The target is a B12-binding domain-containing protein from Actinomycetes.

Target sequence: MLTPLHNGWFRQPEARHVLLTTVASDAHTWNLVYLELLLVELGREVTNLGPCVPVSTVVESCRRRPPALLVVSTVNGHGAADGLELVRSLYRDPATRAVPAVIGGKLGIGGAAGECRRDLLAAGYRAVYEDTDPETPYEFLARALDTAAGPAGHVRDSA

Starting minibinder sequence: MSKKEKRRKRRKKLLNKLYAVFIRNFGFDDSSEDIEEEEDDIKKELKEISPEDPDFKRIFKRLN

In silico complex, binder last:
């Protein structure tokens, strides 16, 4: 059964499904394992794409099985540029435009970190996590999941 | 103590160990012997939990 969406019929996001991915190479997979287990603790079904994932692969995965939330993990300052490309590509495609996304990790150093956060939010990420934030990764993910369930994912045009 | 409560305690212990590794990877000592010992402990704990928990079984299988 199809659910009406923008101008056509698109697959409805599965409420408990989270897509977890990186945009940069990482020799250690434990960050992704940790984030996956936190999301499972929060009651979510996780598809973990692993390290070194091209933007096109992420968008295709979101198109095929739209998640309720896309979680992007990055481990270096160059991850912000890849994160911008990802969310812009996600927004360009009508089939994935409604997927809420968050990004976190080591985004930049010093003053550049503040600029990265602002640019990522302006590009459409619902929330940005930095390794220097006082919020724990668990608290961030819980908040991101609550926000993903909000009006942006379920806008009522007729109300 | 019930099996469900024992599983919950093992899960919490594992998450605490993973958090410690997560914090160390975010810009701290990345070649420390302590990190390798914690990773070995994590693999051992994950192996012990995985038969009884489908989520951990899936993750353990992916790592091996």
């Amino acid at each position: 059964m199809l659910t009406p969406l923008h101008n056509g019929w698109f697959r409805q996001p599965e409420a408990r499904h989270v897509l977890l991915t990186t945009v940069a190479s990482d020799a250690h997979t434990w960050n992704l394992v940790y984030l996956e287990l936190l999301l499972v603790e929060l009651g979510r079904e996780v598809t973990n794409l692993g390290p070194c994932v091209p933007v096109s692969t992420v968008v295709e995965s979101c198109r095929r099985r739209p998640p309720a939330l896309l979680v992007v993990s990055t481990v270096n300052g160059h991850g912000a540029a890849d994160g911008l490309e990802l969310v812009r590509s996600l927004y360009r495609d009508p089939a994935t435009r409604a997927v809420p996304a968050v990004i976190g990790g080591k985004l930049g150093i010093g003053g550049a970190a503040g600029e990265c956060r602002r640019d990522l939010l302006a590009a459409g990420y619902r929330a940005v996590y930095e390794d220097t934030d006082p919020e724990t990764p668990y608290e961030f993910l819980a908040r991101a999941l609550d926000t993903a369930a909000g009006p942006a994912g379920h806008v009522r045009d007729s109300a | 103590m019930s099996k469900k409560e024992k599983r919950r305690k093992r899960r919490k212990k594992l998450l605490n160990k993973l958090y410690a590794v997560f914090i160390r990877n975010f810009g701290f000592d990345d070649s420390s012997e302590d990190i390798e010992e914690e990773e070995d402990d994590i693999k051992k704990e994950l192996k012990e939990i995985s038969p009884e928990d489908p989520d951990f079984k899936r993750i353990f299988k992916r790592l091996n």

Every structure and outcome here is a model's prediction, and none has been measured.

## Candidate 1: Arg11

With asparagine in place of the binder's Arg11, in helix 1, predicted affinity falls. The model cannot place either version reliably on the target, so contacts offer no explanation. The starting design remains the current lead.

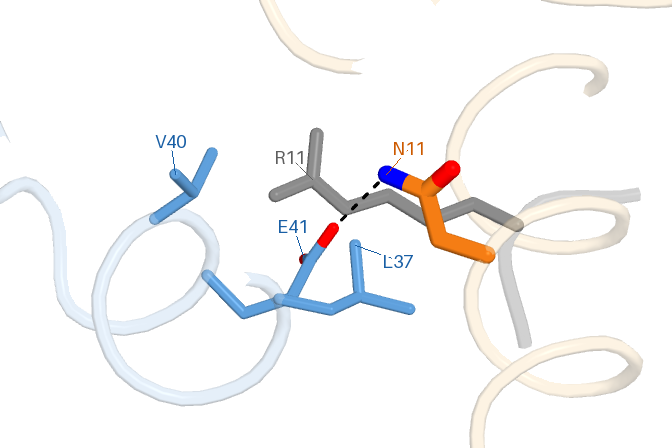
Asparagine (orange) in place of Arg11 (gray), with target residues Leu37, Val40 and Glu41 in blue. Only one of the repeated predictions is pictured each time, with dashes for its possible hydrogen bonds; the discussion ignores those that don't recur across predictions.

## Candidate 2: Arg62

Lysine in place of Arg62, in helix 3, leaves the prediction about level. The positive charge is preserved, the binding mode stays uncertain, and the mutation is dropped.

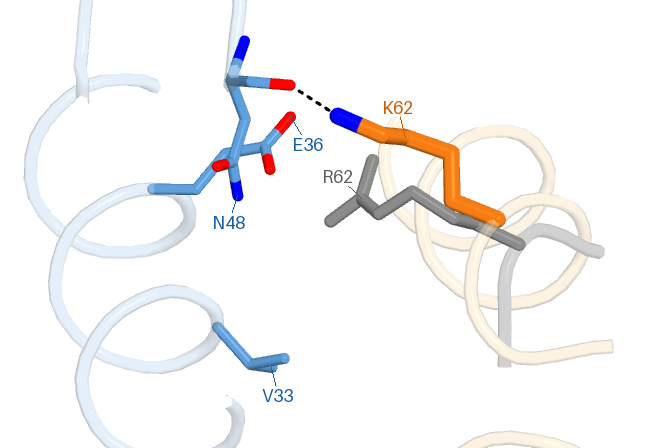
Lysine in place of Arg62, with target Val33, Glu36 and Asn48.

## Candidate 3: Phe56

Tyrosine in place of Phe56, also in helix 3, comes out ahead in the prediction. The binder now settles into a defined position, with the tyrosine lying against the target's Leu37 and hydrogen bonding to its Glu41. The added hydroxyl may help by giving the ring a polar partner beside a hydrophobic patch. This becomes the current lead.

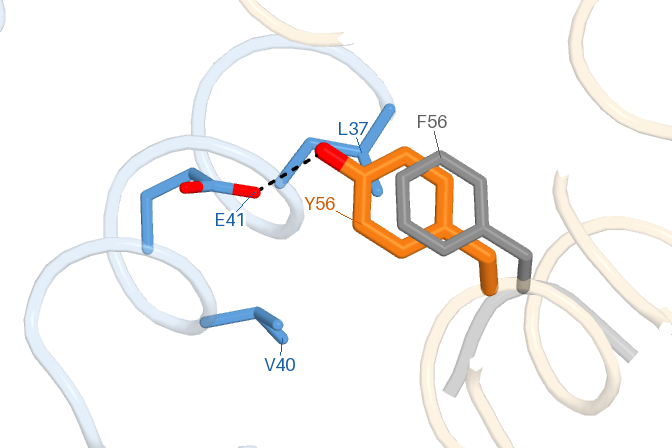
Tyrosine in place of Phe56, with target Leu37, Val40 and Glu41.

## Candidate 4: Phe22

Tyrosine in place of Phe22, in helix 1, raises predicted affinity. The ring keeps its contacts with the target's Asn31 and Tyr34 and adds Trp30.

The binder also shifts. Its Leu18 and Val21 leave target Trp30, its Lys12 meets target Tyr138, and its Arg8 forms a salt bridge and a backbone hydrogen bond with target Glu41. The benefit may therefore come partly from the new seating. Tyr22 joins Tyr56 in the current lead.

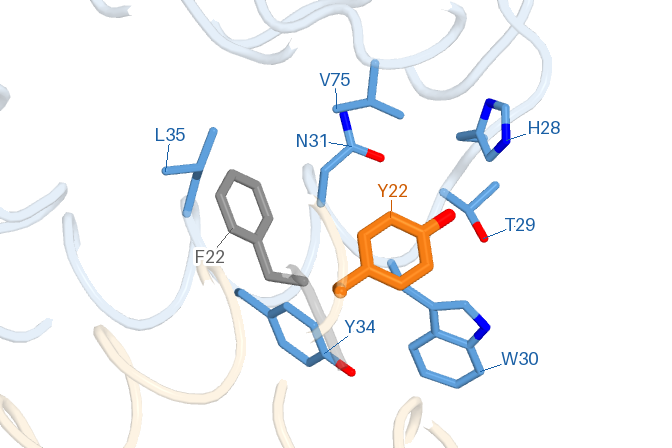
Tyrosine in place of Phe22, with target residues including Trp30, Asn31 and Tyr34.

## Candidate 5: Tyr19

With alanine in place of Tyr19, in helix 1, the design is far less likely to bind, by the model. The tyrosine nestles among the target's Asn31, Tyr34, Leu35, Tyr129 and Pro137. A methyl group cannot span that space, and the binder no longer has a reliable placement, which suggests that Tyr19 is an anchor.

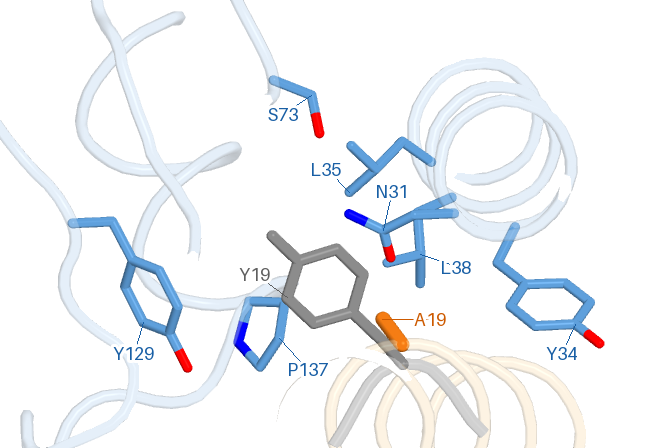
Alanine in place of Tyr19, with target residues including Tyr34, Leu35, Tyr129 and Pro137.

## Candidate 6: Lys43

Histidine in place of Lys43, in helix 2, sends predicted affinity sharply down. The lysine only grazes the target's Trp30 and Tyr34, while histidine hydrogen bonds to Tyr34. Other polar contacts appear too, but the binder's Tyr19 loses target Tyr129. That loss might matter, though the contacts do not readily explain so large a fall.

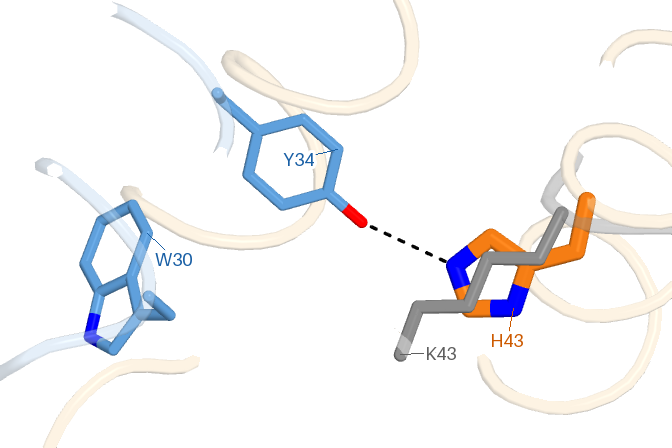
Histidine in place of Lys43, with target Trp30 and Tyr34.

## Candidate 7: Leu63

Valine in place of Leu63, in helix 3, makes little difference to predicted affinity. The shorter side chain gives up the target's Val33 but still reaches Trp30 and Tyr34, which seems to be enough. The current lead keeps leucine.

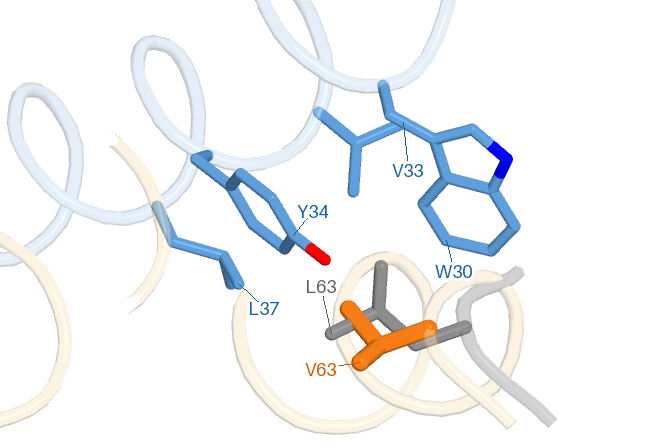
Valine in place of Leu63, with target Trp30, Val33, Tyr34 and Leu37.

## Candidate 8: Arg62

Tyrosine in place of Arg62 is predicted to destabilize the complex greatly. Arginine forms a salt bridge with the target's Glu36, whereas the neutral ring rests on its Val33. The binder moves, pulling its Lys12 and Asn16 off target Tyr138 and Thr136. Binder Arg58 takes over the pairing with Glu36, apparently without making up for these losses.

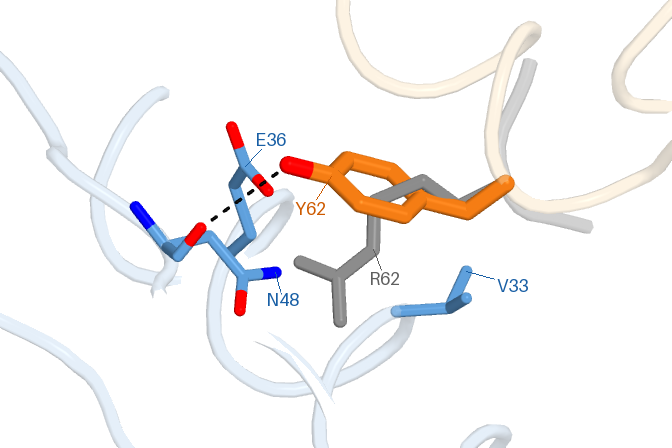
Tyrosine in place of Arg62, with the old binder overlaid on the new pose and target Val33, Glu36 and Asn48 shown.

## Candidate 9: Leu18

Phenylalanine in place of Leu18, in helix 1, comes out far behind in the prediction. Leucine touches only the target's Tyr34, and the larger ring adds Trp30, Val33 and Leu37. However, the binder is displaced, separating its Arg8 from target Glu41 and its Asn16 from target Thr136. Extra local packing seems to cost the fit of the rest of the helix.

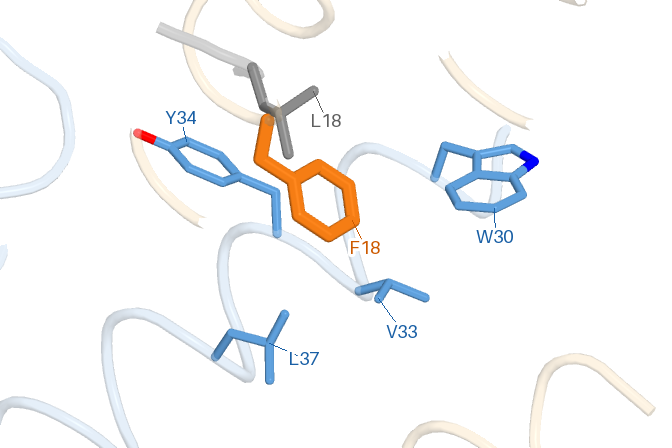
Phenylalanine in place of Leu18, with target Trp30, Val33, Tyr34 and Leu37.

## Candidate 10: Tyr22

With leucine in place of Tyr22, predicted affinity falls steeply. Both side chains contact the target's Trp30, Asn31 and Tyr34. Yet the binder shifts, and its Arg8 and Lys12 lose the partners they gained when Tyr22 arrived. Since phenylalanine also trails tyrosine here, the ring and hydroxyl together may set the position of helix 1.

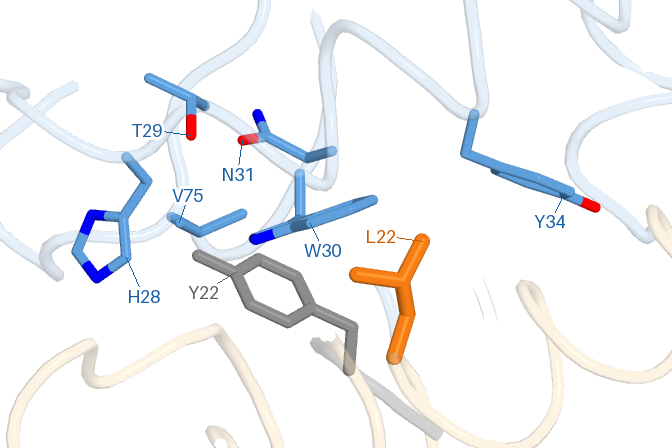
Leucine in place of Tyr22, with target residues including Trp30, Asn31 and Tyr34.

## Candidate 11: Arg58

Histidine in place of Arg58, in helix 3, makes binding less likely, by the model. Either residue only brushes the target's Glu36, and the binder's Tyr19 and Tyr56 actually gain hydrogen bonds. The contacts leave the result unexplained, although a mostly neutral histidine would lose arginine's longer-range attraction to the glutamate.

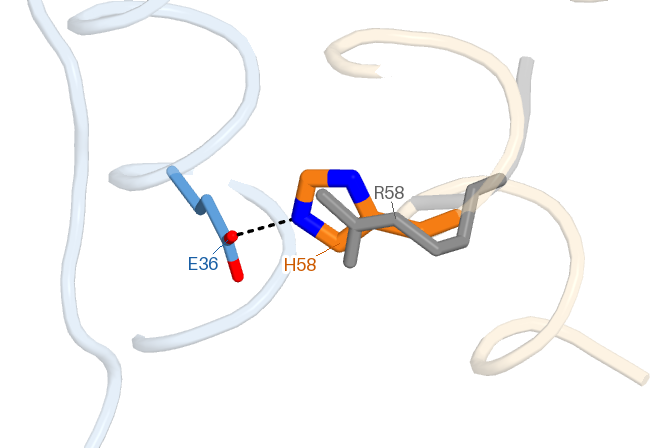
Histidine in place of Arg58, with target Glu36.

## Candidate 12: Lys12

Aspartate in place of Lys12, in helix 1, is predicted to destabilize the complex severely. Lysine lies against the target's Tyr138, but with aspartate the model finds no dependable binding mode. The short acidic side chain probably cannot reproduce that packing and may be repelled by target Glu41.

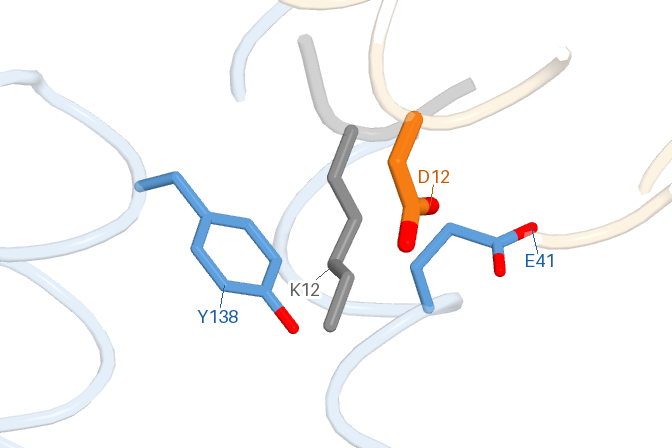
Aspartate in place of Lys12, with target Glu41 and Tyr138.

## Candidate 13: Tyr19

Arginine in place of Tyr19 brings a large fall in predicted affinity. Of the tyrosine's target partners, arginine retains only Tyr34. The binder slides, bringing its Tyr22 onto target Leu35 and Pro137 while its Arg8 and Lys12 lose their holds. Taken with the alanine result, this suggests that length is not enough and that the site prefers a broad, uncharged ring.

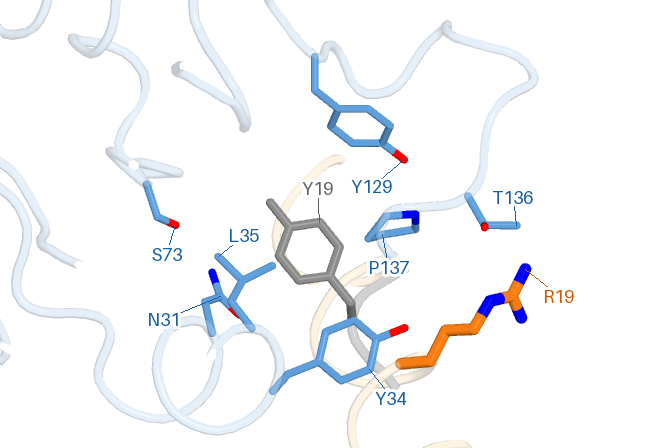
Arginine in place of Tyr19, with target residues including Tyr34, Leu35, Tyr129 and Pro137.

## Candidate 14: Leu15

With methionine in place of Leu15, in helix 1, the candidate comes out behind in the prediction. Leucine sits against the target's Leu37 and Leu38, and methionine trades Leu38 for Tyr34. The binder moves, again losing its Arg8 and Lys12 contacts with target Glu41 and Tyr138. Both side chains are hydrophobic, so leucine's branched shape is probably what suits this patch.

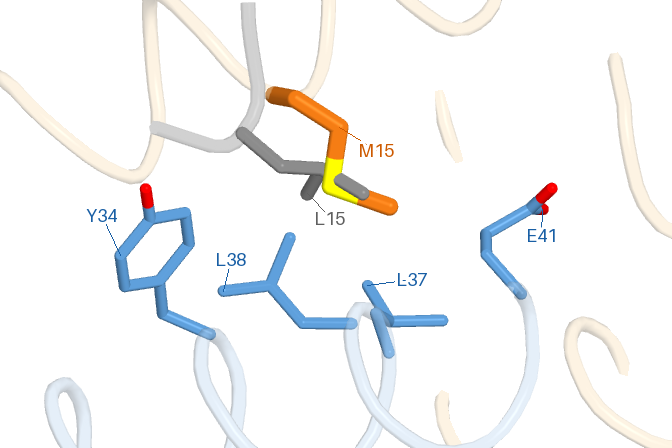
Methionine in place of Leu15, with target Tyr34, Leu37, Leu38 and Glu41.

## Candidate 15: Phe60

Isoleucine in place of Phe60, in helix 3, lowers predicted affinity. The ring reaches the target's Leu37, while isoleucine makes no lasting contact with the target. The binder's Arg8 and Lys12 also come away from their partners, so the ring's bulk may help support the overall seating.

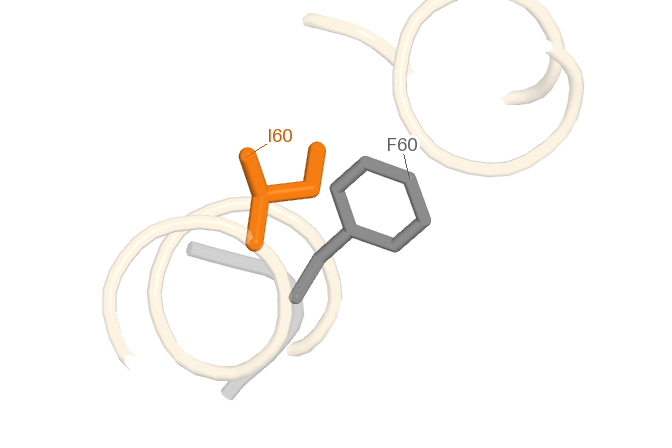
Isoleucine in place of Phe60, with the old binder overlaid on the new pose and no target residue near enough to draw.

## Candidate 16: Phe26

Leucine in place of Phe26, in helix 1, is predicted to stabilize the complex. Phenylalanine touches the target's His28, Val75, Asn76 and Lys106, while leucine keeps only Val75. Lost contacts do not by themselves explain a gain, but leucine may preserve the useful hydrophobic one without crowding polar neighbours. The mutation is kept.

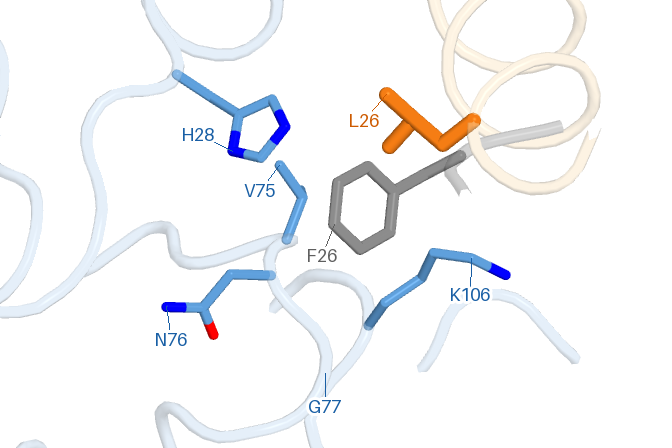
Leucine in place of Phe26, with target residues including His28, Val75, Asn76 and Lys106.

## The resulting design

Candidate 16 is the best overall and comes out far ahead of the starting design in the prediction. It carries tyrosine in place of Phe22, leucine in place of Phe26 and tyrosine in place of Phe56, and the model is confident of its interface.

Final sequence: MSKKEKRRKRRKKLLNKLYAVYIRNLGFDDSSEDIEEEEDDIKKELKEISPEDPDYKRIFKRLN

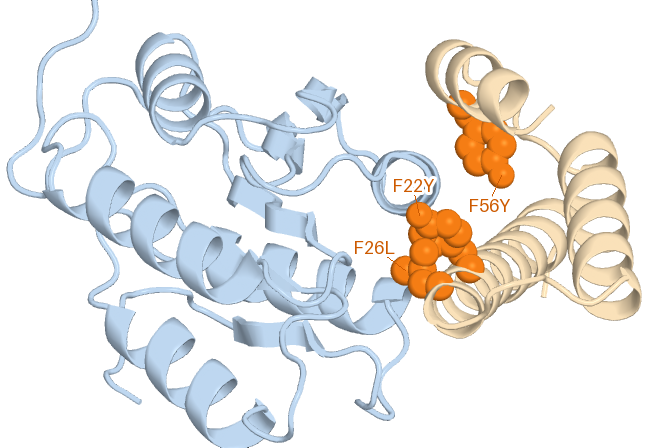
The whole complex, with the target pale blue, the binder pale orange and the mutated side chains as orange spheres.

## What this target wants

The predictions favor a binder whose helices 1 and 3 cover the target's hydrophobic helix face around Trp30, Val33, Tyr34 and Leu37. On binder helix 1, that means tyrosines at 19 and 22 and leucines at 15, 18 and 26. On helix 3, it means tyrosine at 56, phenylalanine at 60, and leucine or valine at 63.

Around this core, the model favors long, positively charged binder side chains: Arg8 and Arg11 at target Glu41, Arg62 at target Glu36 with Arg58 nearby, and Lys12 against target Tyr138. The binder's Asn16 adds hydrogen bonds to target Thr136 and the Tyr138 backbone.

The predictions argue against removing the binder's rings at 19, 22 or 60, adding bulk at 18, placing histidine at 43, or giving up the positive charges at 11, 12, 58 or 62. Extra contacts are no guarantee of higher predicted affinity, especially when they come with a shift that draws binder Arg8 away from target Glu41.